Sequential mutations in a 68-residue minibinder against a bacterial PilT-domain protein

Target, PilT protein domain protein (bacterial; possibly one domain of a longer chain): MYAIDTNVLIRYIIEDDPEQAQKATEAIEQLTTEKQGFISCIVLCELNWVLKTAYKISKPERVATLQKVLSVPVFEIEQLDCCLKALRRYEKGKADFSDYLIQQIGEKHGYEILLTFDQKASRETGFQCPF
Starting binder, 68 residues: NRERVRRLYRRADRLLDEQEGIDEPRPPPPPVPENIRLGPYDSVDNFTDATLEAEIRKLERLIARLEQ

The two are predicted to dock like this:
């Protein structure tokens, strides 16, 4: 079993460097449903950020991409239920994906409110601006 | 098993919508960008029988958690 970092995942799903894409594909192809690759919450947040800033992919397209990644059978997703709930909120909301994920993980641990300085996010359920 | 996986995906989607208070029909999601590839995982149509069985178990566990 392996943990997969953001760059390996990017090279697997985006073929802008053929040599690295081939090596990432060879590594991912060794995974099975019995010997999975672990995808952390940090990797998912970094993936969204890289797709936005480096590849200029629109928010609806990034949501669709993240949904596909969360559904890959050979990936073990950290806090999958939190990730799916955060993605639902991200699709309709104005905060960043990472904010929704932090809020969902916090809520799962009994911390219902995320403190944020982001005025747009503070208007949504589960968020507060400290001032 | 392929159709069962599709039914489980739809059930999970409904549970997620209910928990977020979404009571309007969701628009169809846009396609994943052309330059994004997931290889054999691009479609349920490409899943092997072993992959389908594992996915059913994973989805049943997810649904149980969402229903709690």
């Amino acid at each position: 079993m392996y943990a997969i970092d953001t760059n390996v995942l990017i090279r697997y799903i985006i073929e802008d460097d053929p040599e690295q894409a081939q090596k990432a594909t060879e590594a991912i192809e060794q995974l099975t449903t019995e010997k999975q690759g672990f995808i952390s919450c940090i990797v998912l947040c970094e993936l969204n950020w890289v797709l936005k800033t480096a590849y200029k992919i629109s928010k609806p397209e990034r949501v669709a991409t993240l949904q596909k990644v969360l559904s890959v059978p050979v990936f073990e997703i950290e806090q999958l239920d939190c990730c799916l709930k955060a993605l639902r909120r991200y699709e309709k909301g104005k905060a960043d994906f990472s904010d929704y994920l932090i809020q969902q993980i916090g809520e799962k641990h009994g911390y219902e409110i995320l403190l944020t300085f982001d005025q747009k996010a503070s208007r949504e359920t589960g968020f507060q601006c400290p001032f | 098993n392929r159709e069962r996986v599709r039914r489980l995906y739809r059930r999970a989607d409904r549970l997620l919508d209910e928990q977020e208070g979404i009571d309007e029909p969701r628009p169809p999601p846009p396609p994943v960008p052309e330059n994004i590839r997931l290889g054999p995982y691009d479609s349920v149509d490409n899943f092997t029988d072993a992959t389908l069985e594992a996915e059913i178990r994973k989805l049943e566990r997810l649904i149980a958690r969402l229903e709690q």

The site on the target has three parts. One is a basic helical stretch that includes K85, R88, R89 and K92, with the acidic D81 and the nonpolar L80 and L84 close by. Another is a largely nonpolar patch around Y12, I13, I14, I57 and T65, bordered by K68. The third is a short segment, V72, P73 and V74, that leads into a strand. The starting binder meets the site with two helices and a long loop between them. Binder helix 1 places D13, D17 and E20 against the arginines, the loop lays I36, L38, Y41 and F47 over the nonpolar patch and the P73 segment, and helix 2 brings T51, E55 and L62 to P73, D81 and L84.

Every statement about binding here, structures and outcomes alike, comes from computed predictions and not from measurement. Each variant is compared with the reference, meaning the best design so far, and a mutation is carried forward only if its variant replaces that reference.

The first variant carries L62Y, and it is inferior by the score, so the starting design remains the reference. Binder L62 sits on helix 2, where it packs against target D81 and L84. Y62 keeps both contacts and adds a hydrogen bond to D81, while binder E20 exchanges its salt bridge with target R89 for one with R88. The added bond does not appear to compensate for the change in shape; a bulky ring may simply fit less well here than leucine.

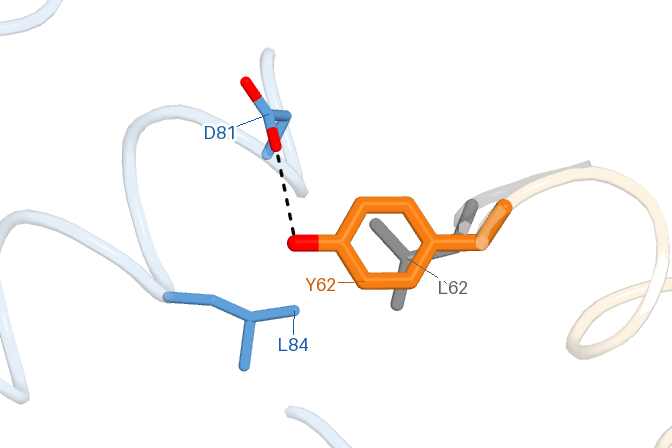
Close-up of L62Y with target residues D81 and L84; the old side chain is gray, the new one orange and the target's residues blue. Dashes in these pictures mark polar contacts in a single prediction; the description keeps to bonds found in a majority of the models.

The next variant carries E20L, and computed binding goes up; this design becomes the reference. Binder position 20 lies on helix 1, facing the target's basic helix. E20 packs on R89 and forms a salt bridge with it. L20 gives up that charge pairing but packs across K85, R88 and R89. The likely reason is that a nonpolar side chain can cover the hydrocarbon portions of these long basic residues. The salt bridge between binder R65 and target D81 is absent from the new model, yet the variant still ranks higher.

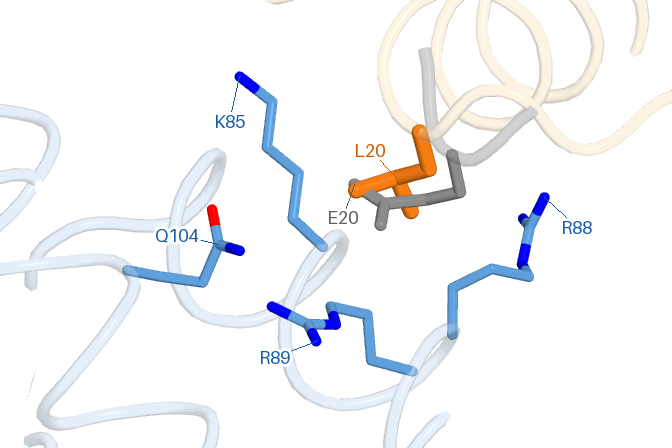
Close-up of E20L with target residues K85, R88, R89 and Q104.

With K58N, computed binding is essentially unchanged, and the reference stays as it was. Binder K58 is on helix 2, and its side chain hydrogen-bonds to the backbone of target V72 and F75. The shorter N58 loses both bonds and comes only marginally near target Q36 and P73. Binder R37 also loses its contact with Y12 and its hydrogen bond to T25, while binder I36 shifts from I13 towards I57. The contacts alone would suggest a penalty, and they do not explain why none is predicted.

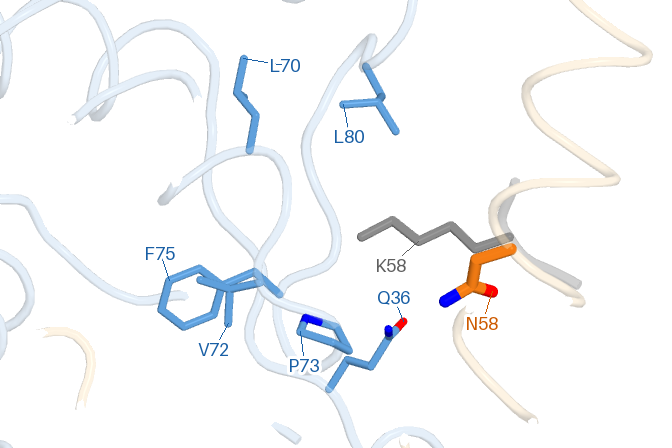
Close-up of K58N with target residues Q36, L70, V72, P73, F75 and L80.

I36Y is expected to hurt, and the reference is kept. Binder I36 belongs to the long loop and packs on target I13, I14 and T65, in the nonpolar patch. Y36 touches the same three residues, so the lower ranking does not come from a lost neighbor at this position. A plausible reason is that tyrosine brings a larger side chain with a polar hydroxyl to a place that isoleucine fills with hydrocarbon alone. Nearby, binder D42 replaces its backbone hydrogen bond to K68 with a salt bridge to the same lysine.

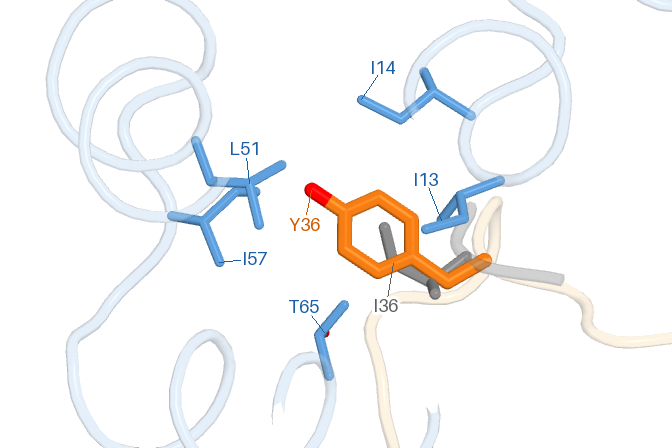
Close-up of I36Y with target residues I13, I14, L51, I57 and T65.

L20Q returns to binder position 20, now starting from leucine, and is inferior by the score; L20 stays in the reference. Q20 gains a side-chain hydrogen bond to the backbone of target R88 but packs on R88 alone, whereas L20 also covers K85 and R89. Binder R65 regains its salt bridge with D81, and binder Q19 loses its hydrogen bond to K85. The inference is that nonpolar coverage of the basic helix counts for more here than one polar contact, which agrees with the earlier comparison of leucine and glutamate.

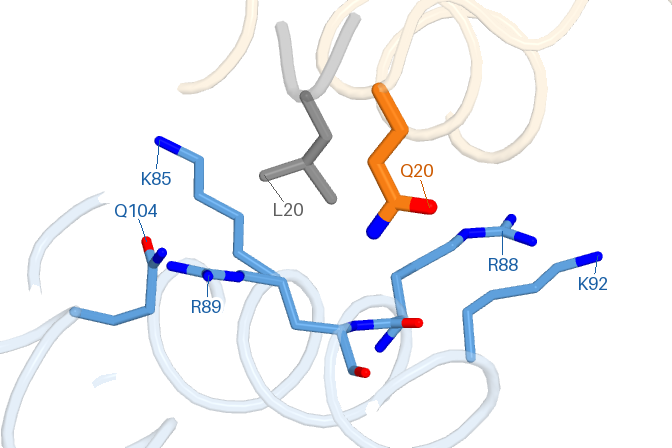
Close-up of L20Q with target residues K85, R88, R89, K92 and Q104.

The variant with Q19Y is level with the reference, which is therefore retained. Binder Q19 neighbors position 20 on helix 1, and it both packs on target K85 and hydrogen-bonds to it. Y19 keeps the packing, drops that hydrogen bond and forms another with target E107, farther along. One polar contact has been exchanged for another, which may be why the prediction hardly moves.

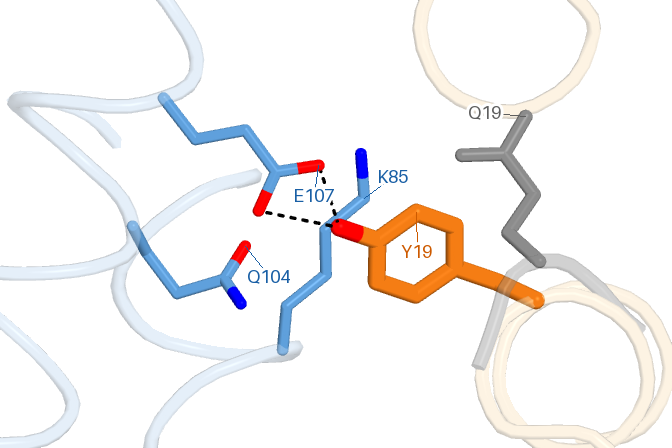
Close-up of Q19Y with target residues K85, Q104 and E107.

Q19N, tried at the same position, is superior by the score and becomes the new reference. Asparagine has the same amide group as glutamine on a shorter side chain. N19 still packs on target K85, but the hydrogen bond to K85 is missing from this model, and binder R37 no longer touches Y12. On contacts alone the variant looks poorer than its parent, so they do not account for the gain. The shorter side chain may be easier to accommodate, but that is only a possibility.

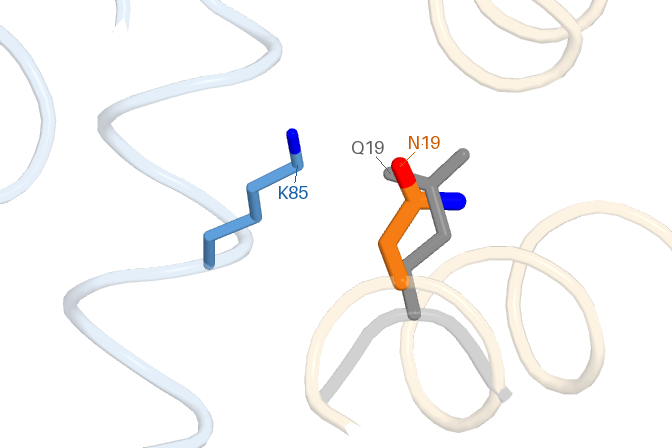
Close-up of Q19N with target residue K85.

E55Q leaves computed binding about where it was, and the reference does not change. Binder E55 is on helix 2, at the edge of the P73 segment, where in this reference it makes only slight contact with target S71 and P73. Q55 packs on P73 and its side chain hydrogen-bonds to the backbone of S71. Even with these additions no benefit is predicted. What the result does suggest is that a negative charge is not essential at this position, since the neutral amide does equally well.

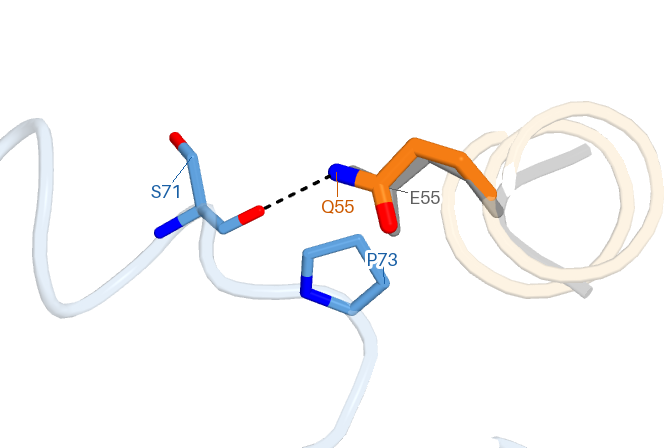
Close-up of E55Q with target residues S71 and P73.

L62F puts a second aromatic residue at binder position 62, and computed binding goes down; L62 is kept. In the current reference L62 packs on target L80, D81 and L84. F62 holds on to D81 and L84 but loses L80, and the hydrogen bonds from binder K58 to the backbone of V72 and F75 disappear as well. Phenylalanine has no hydroxyl, so the polar group of tyrosine cannot be the whole explanation for the earlier result with L62Y. Ring size or shape remains a reasonable suspect.

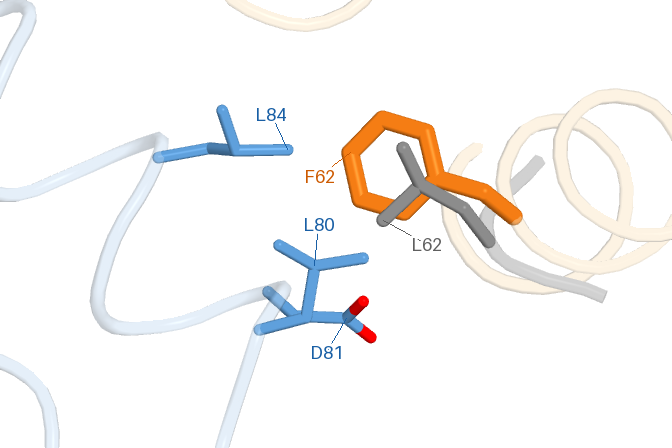
Close-up of L62F with target residues L80, D81 and L84.

P30N has no appreciable effect on the ranking, and the reference stands. Binder P30 lies in the proline-rich stretch of the loop and packs on target P60, at the margin of the site. N30 packs on P60 too, and neighboring binder P33 picks up a contact with I57. As the one direct contact survives the mutation, it is unsurprising that the prediction is indifferent to the change from proline to a polar residue.

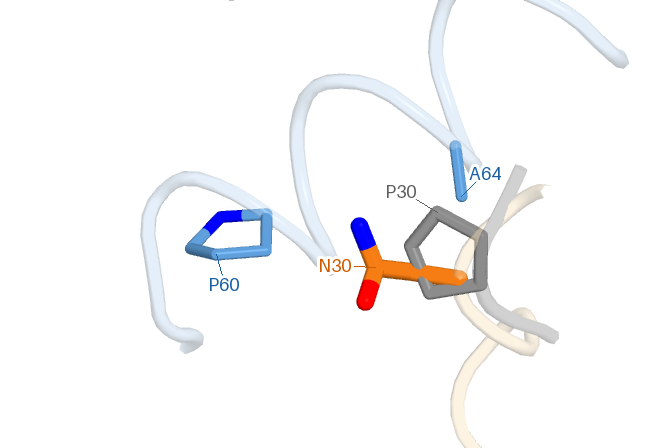
Close-up of P30N with target residues P60 and A64.

F47M is expected to hurt and is not carried forward. Binder F47 sits near the end of the loop, just before helix 2, and packs on target P73. M47 packs on the same proline, and no other contact is listed as changing. Both side chains are nonpolar, so the difference probably lies in the aromatic ring, whose flat face often pairs well with proline.

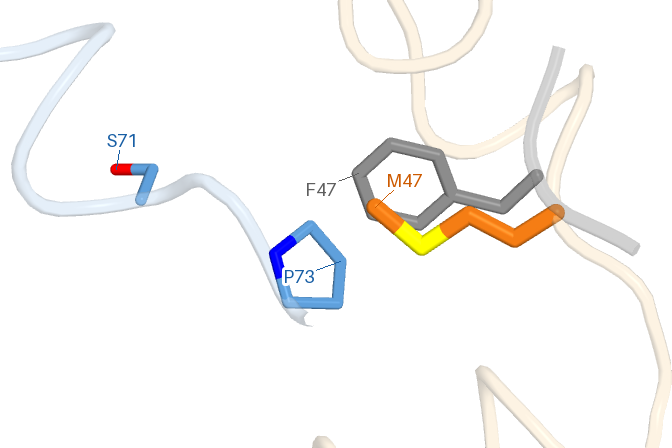
Close-up of F47M with target residues S71 and P73.

L62M, a third substitution at binder position 62, is inferior by the score, and the reference again keeps leucine. M62 packs on target L80 and L84 but loses D81, and binder K58 loses its hydrogen bond to the backbone of V72. Methionine is nonpolar and has no ring, so aromatic bulk cannot explain all three results at this position. The simplest reading that covers tyrosine, phenylalanine and methionine is that the compact, branched shape of leucine fits best.

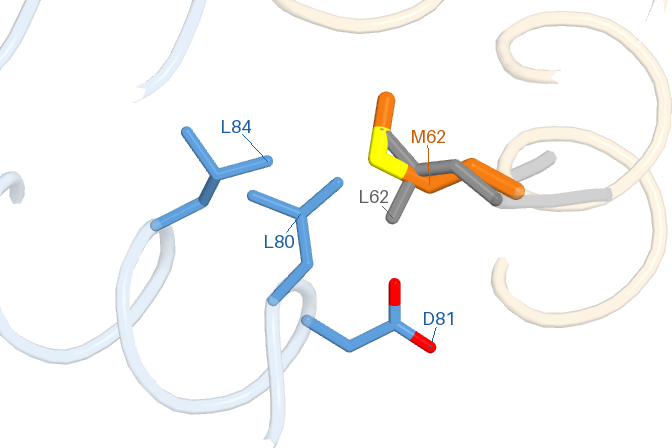
Close-up of L62M with target residues L80, D81 and L84.

With L16I, computed binding goes up, and the variant becomes the reference. Binder L16 is on helix 1 and packs on target L84, K85 and R88; I16 packs on the same three. Elsewhere, binder I22 gains a contact with K92, and binder D13 loses its salt bridge with R88. The two side chains are isomers with the same nonpolar character, so any advantage must be a matter of shape, and the contacts do not show what it is.

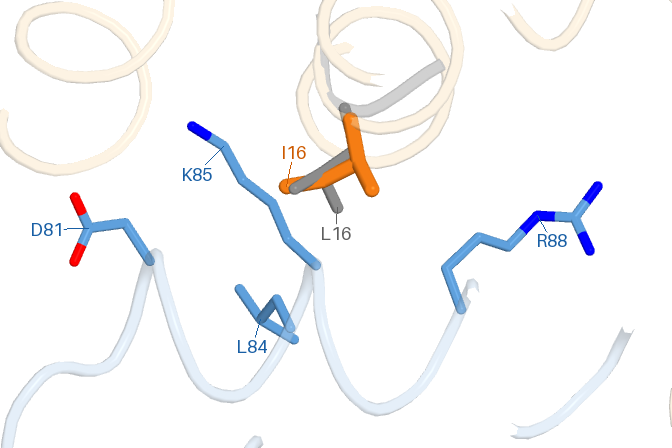
Close-up of L16I with target residues D81, L84, K85 and R88.

T51A is superior by the score and is carried forward as the reference. Binder T51 is on helix 2 and packs on target P73, and A51 does the same without the hydroxyl group. Removing a polar group that makes no hydrogen bond to the target may suit this nonpolar contact. Around it, binder Y9 now packs on S71 and K58 on L80, whereas the R26 salt bridge with E91 and the L38 contact with V72 are lost.

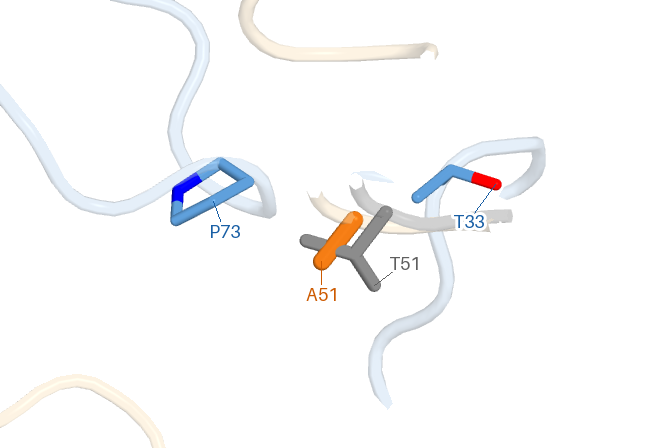
Close-up of T51A with target residues T33 and P73.

L38F ranks level with the reference, so L38 remains. Binder L38 is in the loop, where its backbone hydrogen-bonds to target Y12 and its side chain packs on K68. F38 keeps both interactions and reaches further, to I13, V69 and V72. Binder R26 recovers its salt bridge with E91, while I36 lets go of I57. The wider contact brings no predicted gain, and the contacts do not make clear why.

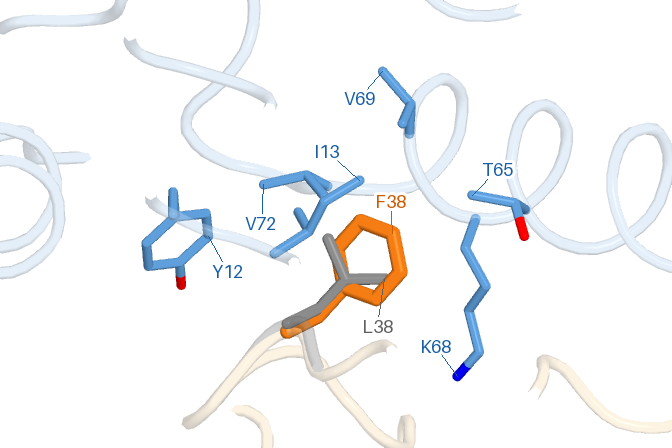
Close-up of L38F with target residues Y12, I13, T65, K68, V69 and V72.

For Y41S, computed binding goes down by a large margin, and the reference is unchanged. Binder Y41 is a loop residue that packs on target V72, P73 and V74. S41 retains only V72, and binder E55 loses its own contact with P73. The small, polar serine cannot replace the broad aromatic surface of tyrosine, which is the likely cause of the drop.

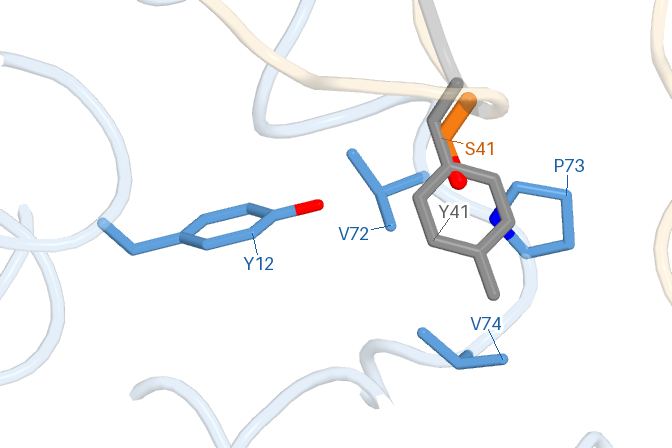
Close-up of Y41S with target residues Y12, V72, P73 and V74.

E55L is inferior by the score and is set aside. Binder E55 packs on target P73 in this reference, but L55 makes only slight contact with S71 and P73. Other changes are favorable on paper: binder R26 regains its salt bridge with E91, and P30 reaches E61. Since glutamine is tolerated here and leucine is not, a polar side chain seems to suit this edge of the interface better than a nonpolar one.

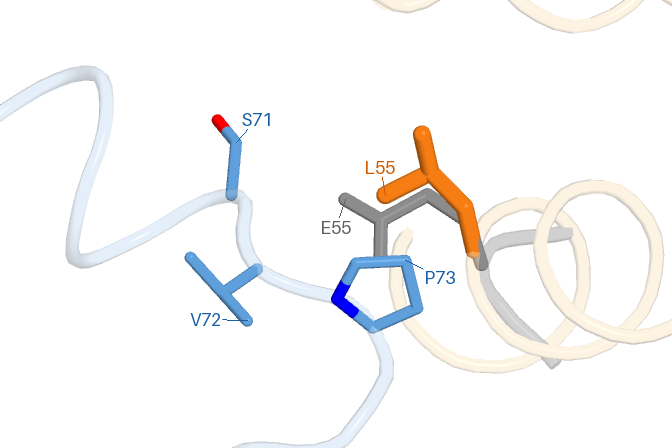
Close-up of E55L with target residues S71, V72 and P73.

L38K is expected to hurt, and L38 stays in the reference. K38 loses both the backbone hydrogen bond to target Y12 and the packing on K68, and comes only distantly near E15. Binder I36 also loses its contacts with I57 and T65, and V32 its contact with A64. Placing a positive charge where leucine had packed against a lysine is a plausible source of the trouble, as the neutral, nonpolar phenylalanine was accepted at this position.

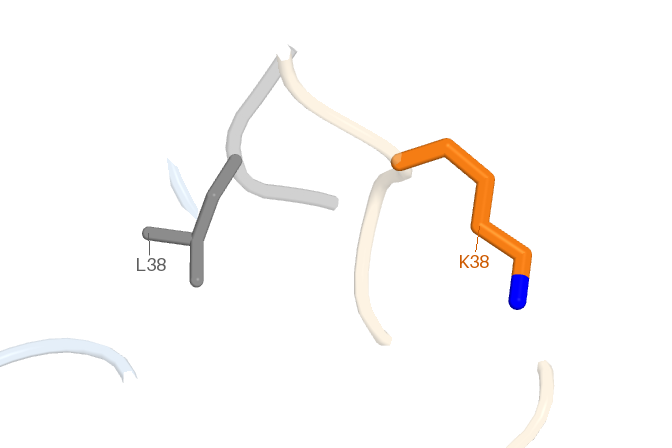
Close-up of L38K, with the old binder laid onto the new pose; no target residue is close enough to be drawn.

The best design overall is therefore the T51A variant, which combines E20L + Q19N + L16I + T51A. It is superior to the starting design by a large margin, and its interface is predicted with confidence.

Final binder, 68 residues: NRERVRRLYRRADRLIDENLGIDEPRPPPPPVPENIRLGPYDSVDNFTDAALEAEIRKLERLIARLEQ

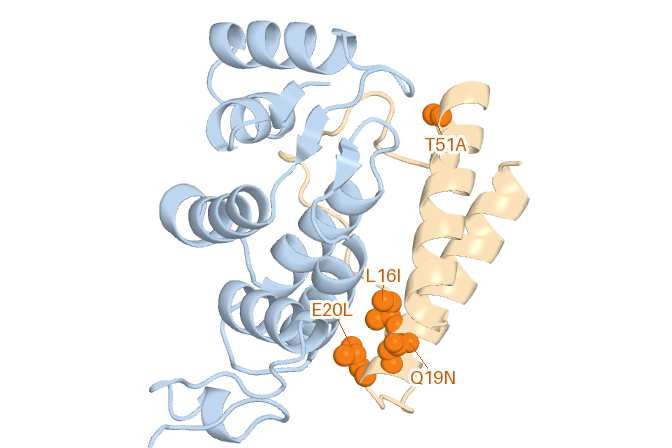
The whole final complex, with the target pale blue, the binder pale orange and the side chains that differ from the start shown as orange spheres.

Taken together, the predictions favor a binder that covers this target's basic helix with nonpolar side chains while keeping some acidic partners. At binder position 20, leucine outranks both glutamate and glutamine. At position 16, isoleucine is preferred to leucine, and at position 19 asparagine is preferred to glutamine, with tyrosine no better than glutamine; the contacts explain neither preference. D17 and E24 form salt bridges with target R88 and K92 in the final model, but neither was varied, so their worth is untested.

Around target P73, the predictions favor aromatic residues at binder positions 41 and 47, and losing the ring at 41 is the costliest change seen. Position 51 favors a small alanine over threonine. Position 55 accepts glutamate or glutamine but not leucine. Over the nonpolar patch, isoleucine at 36 is favored over tyrosine, and position 38 wants a nonpolar side chain, leucine or phenylalanine, and not lysine. Leucine at 62 outranks tyrosine, phenylalanine and methionine beside target D81 and L84.

Positions 30 and 58 look more forgiving, each tolerating asparagine. What to avoid, on these predictions, is a positive charge beside target K68, a small polar residue in place of Y41, and the assumption that an added hydrogen bond or a wider contact must improve the design: L62Y, L20Q and L38F all gained contacts of some kind without ranking higher.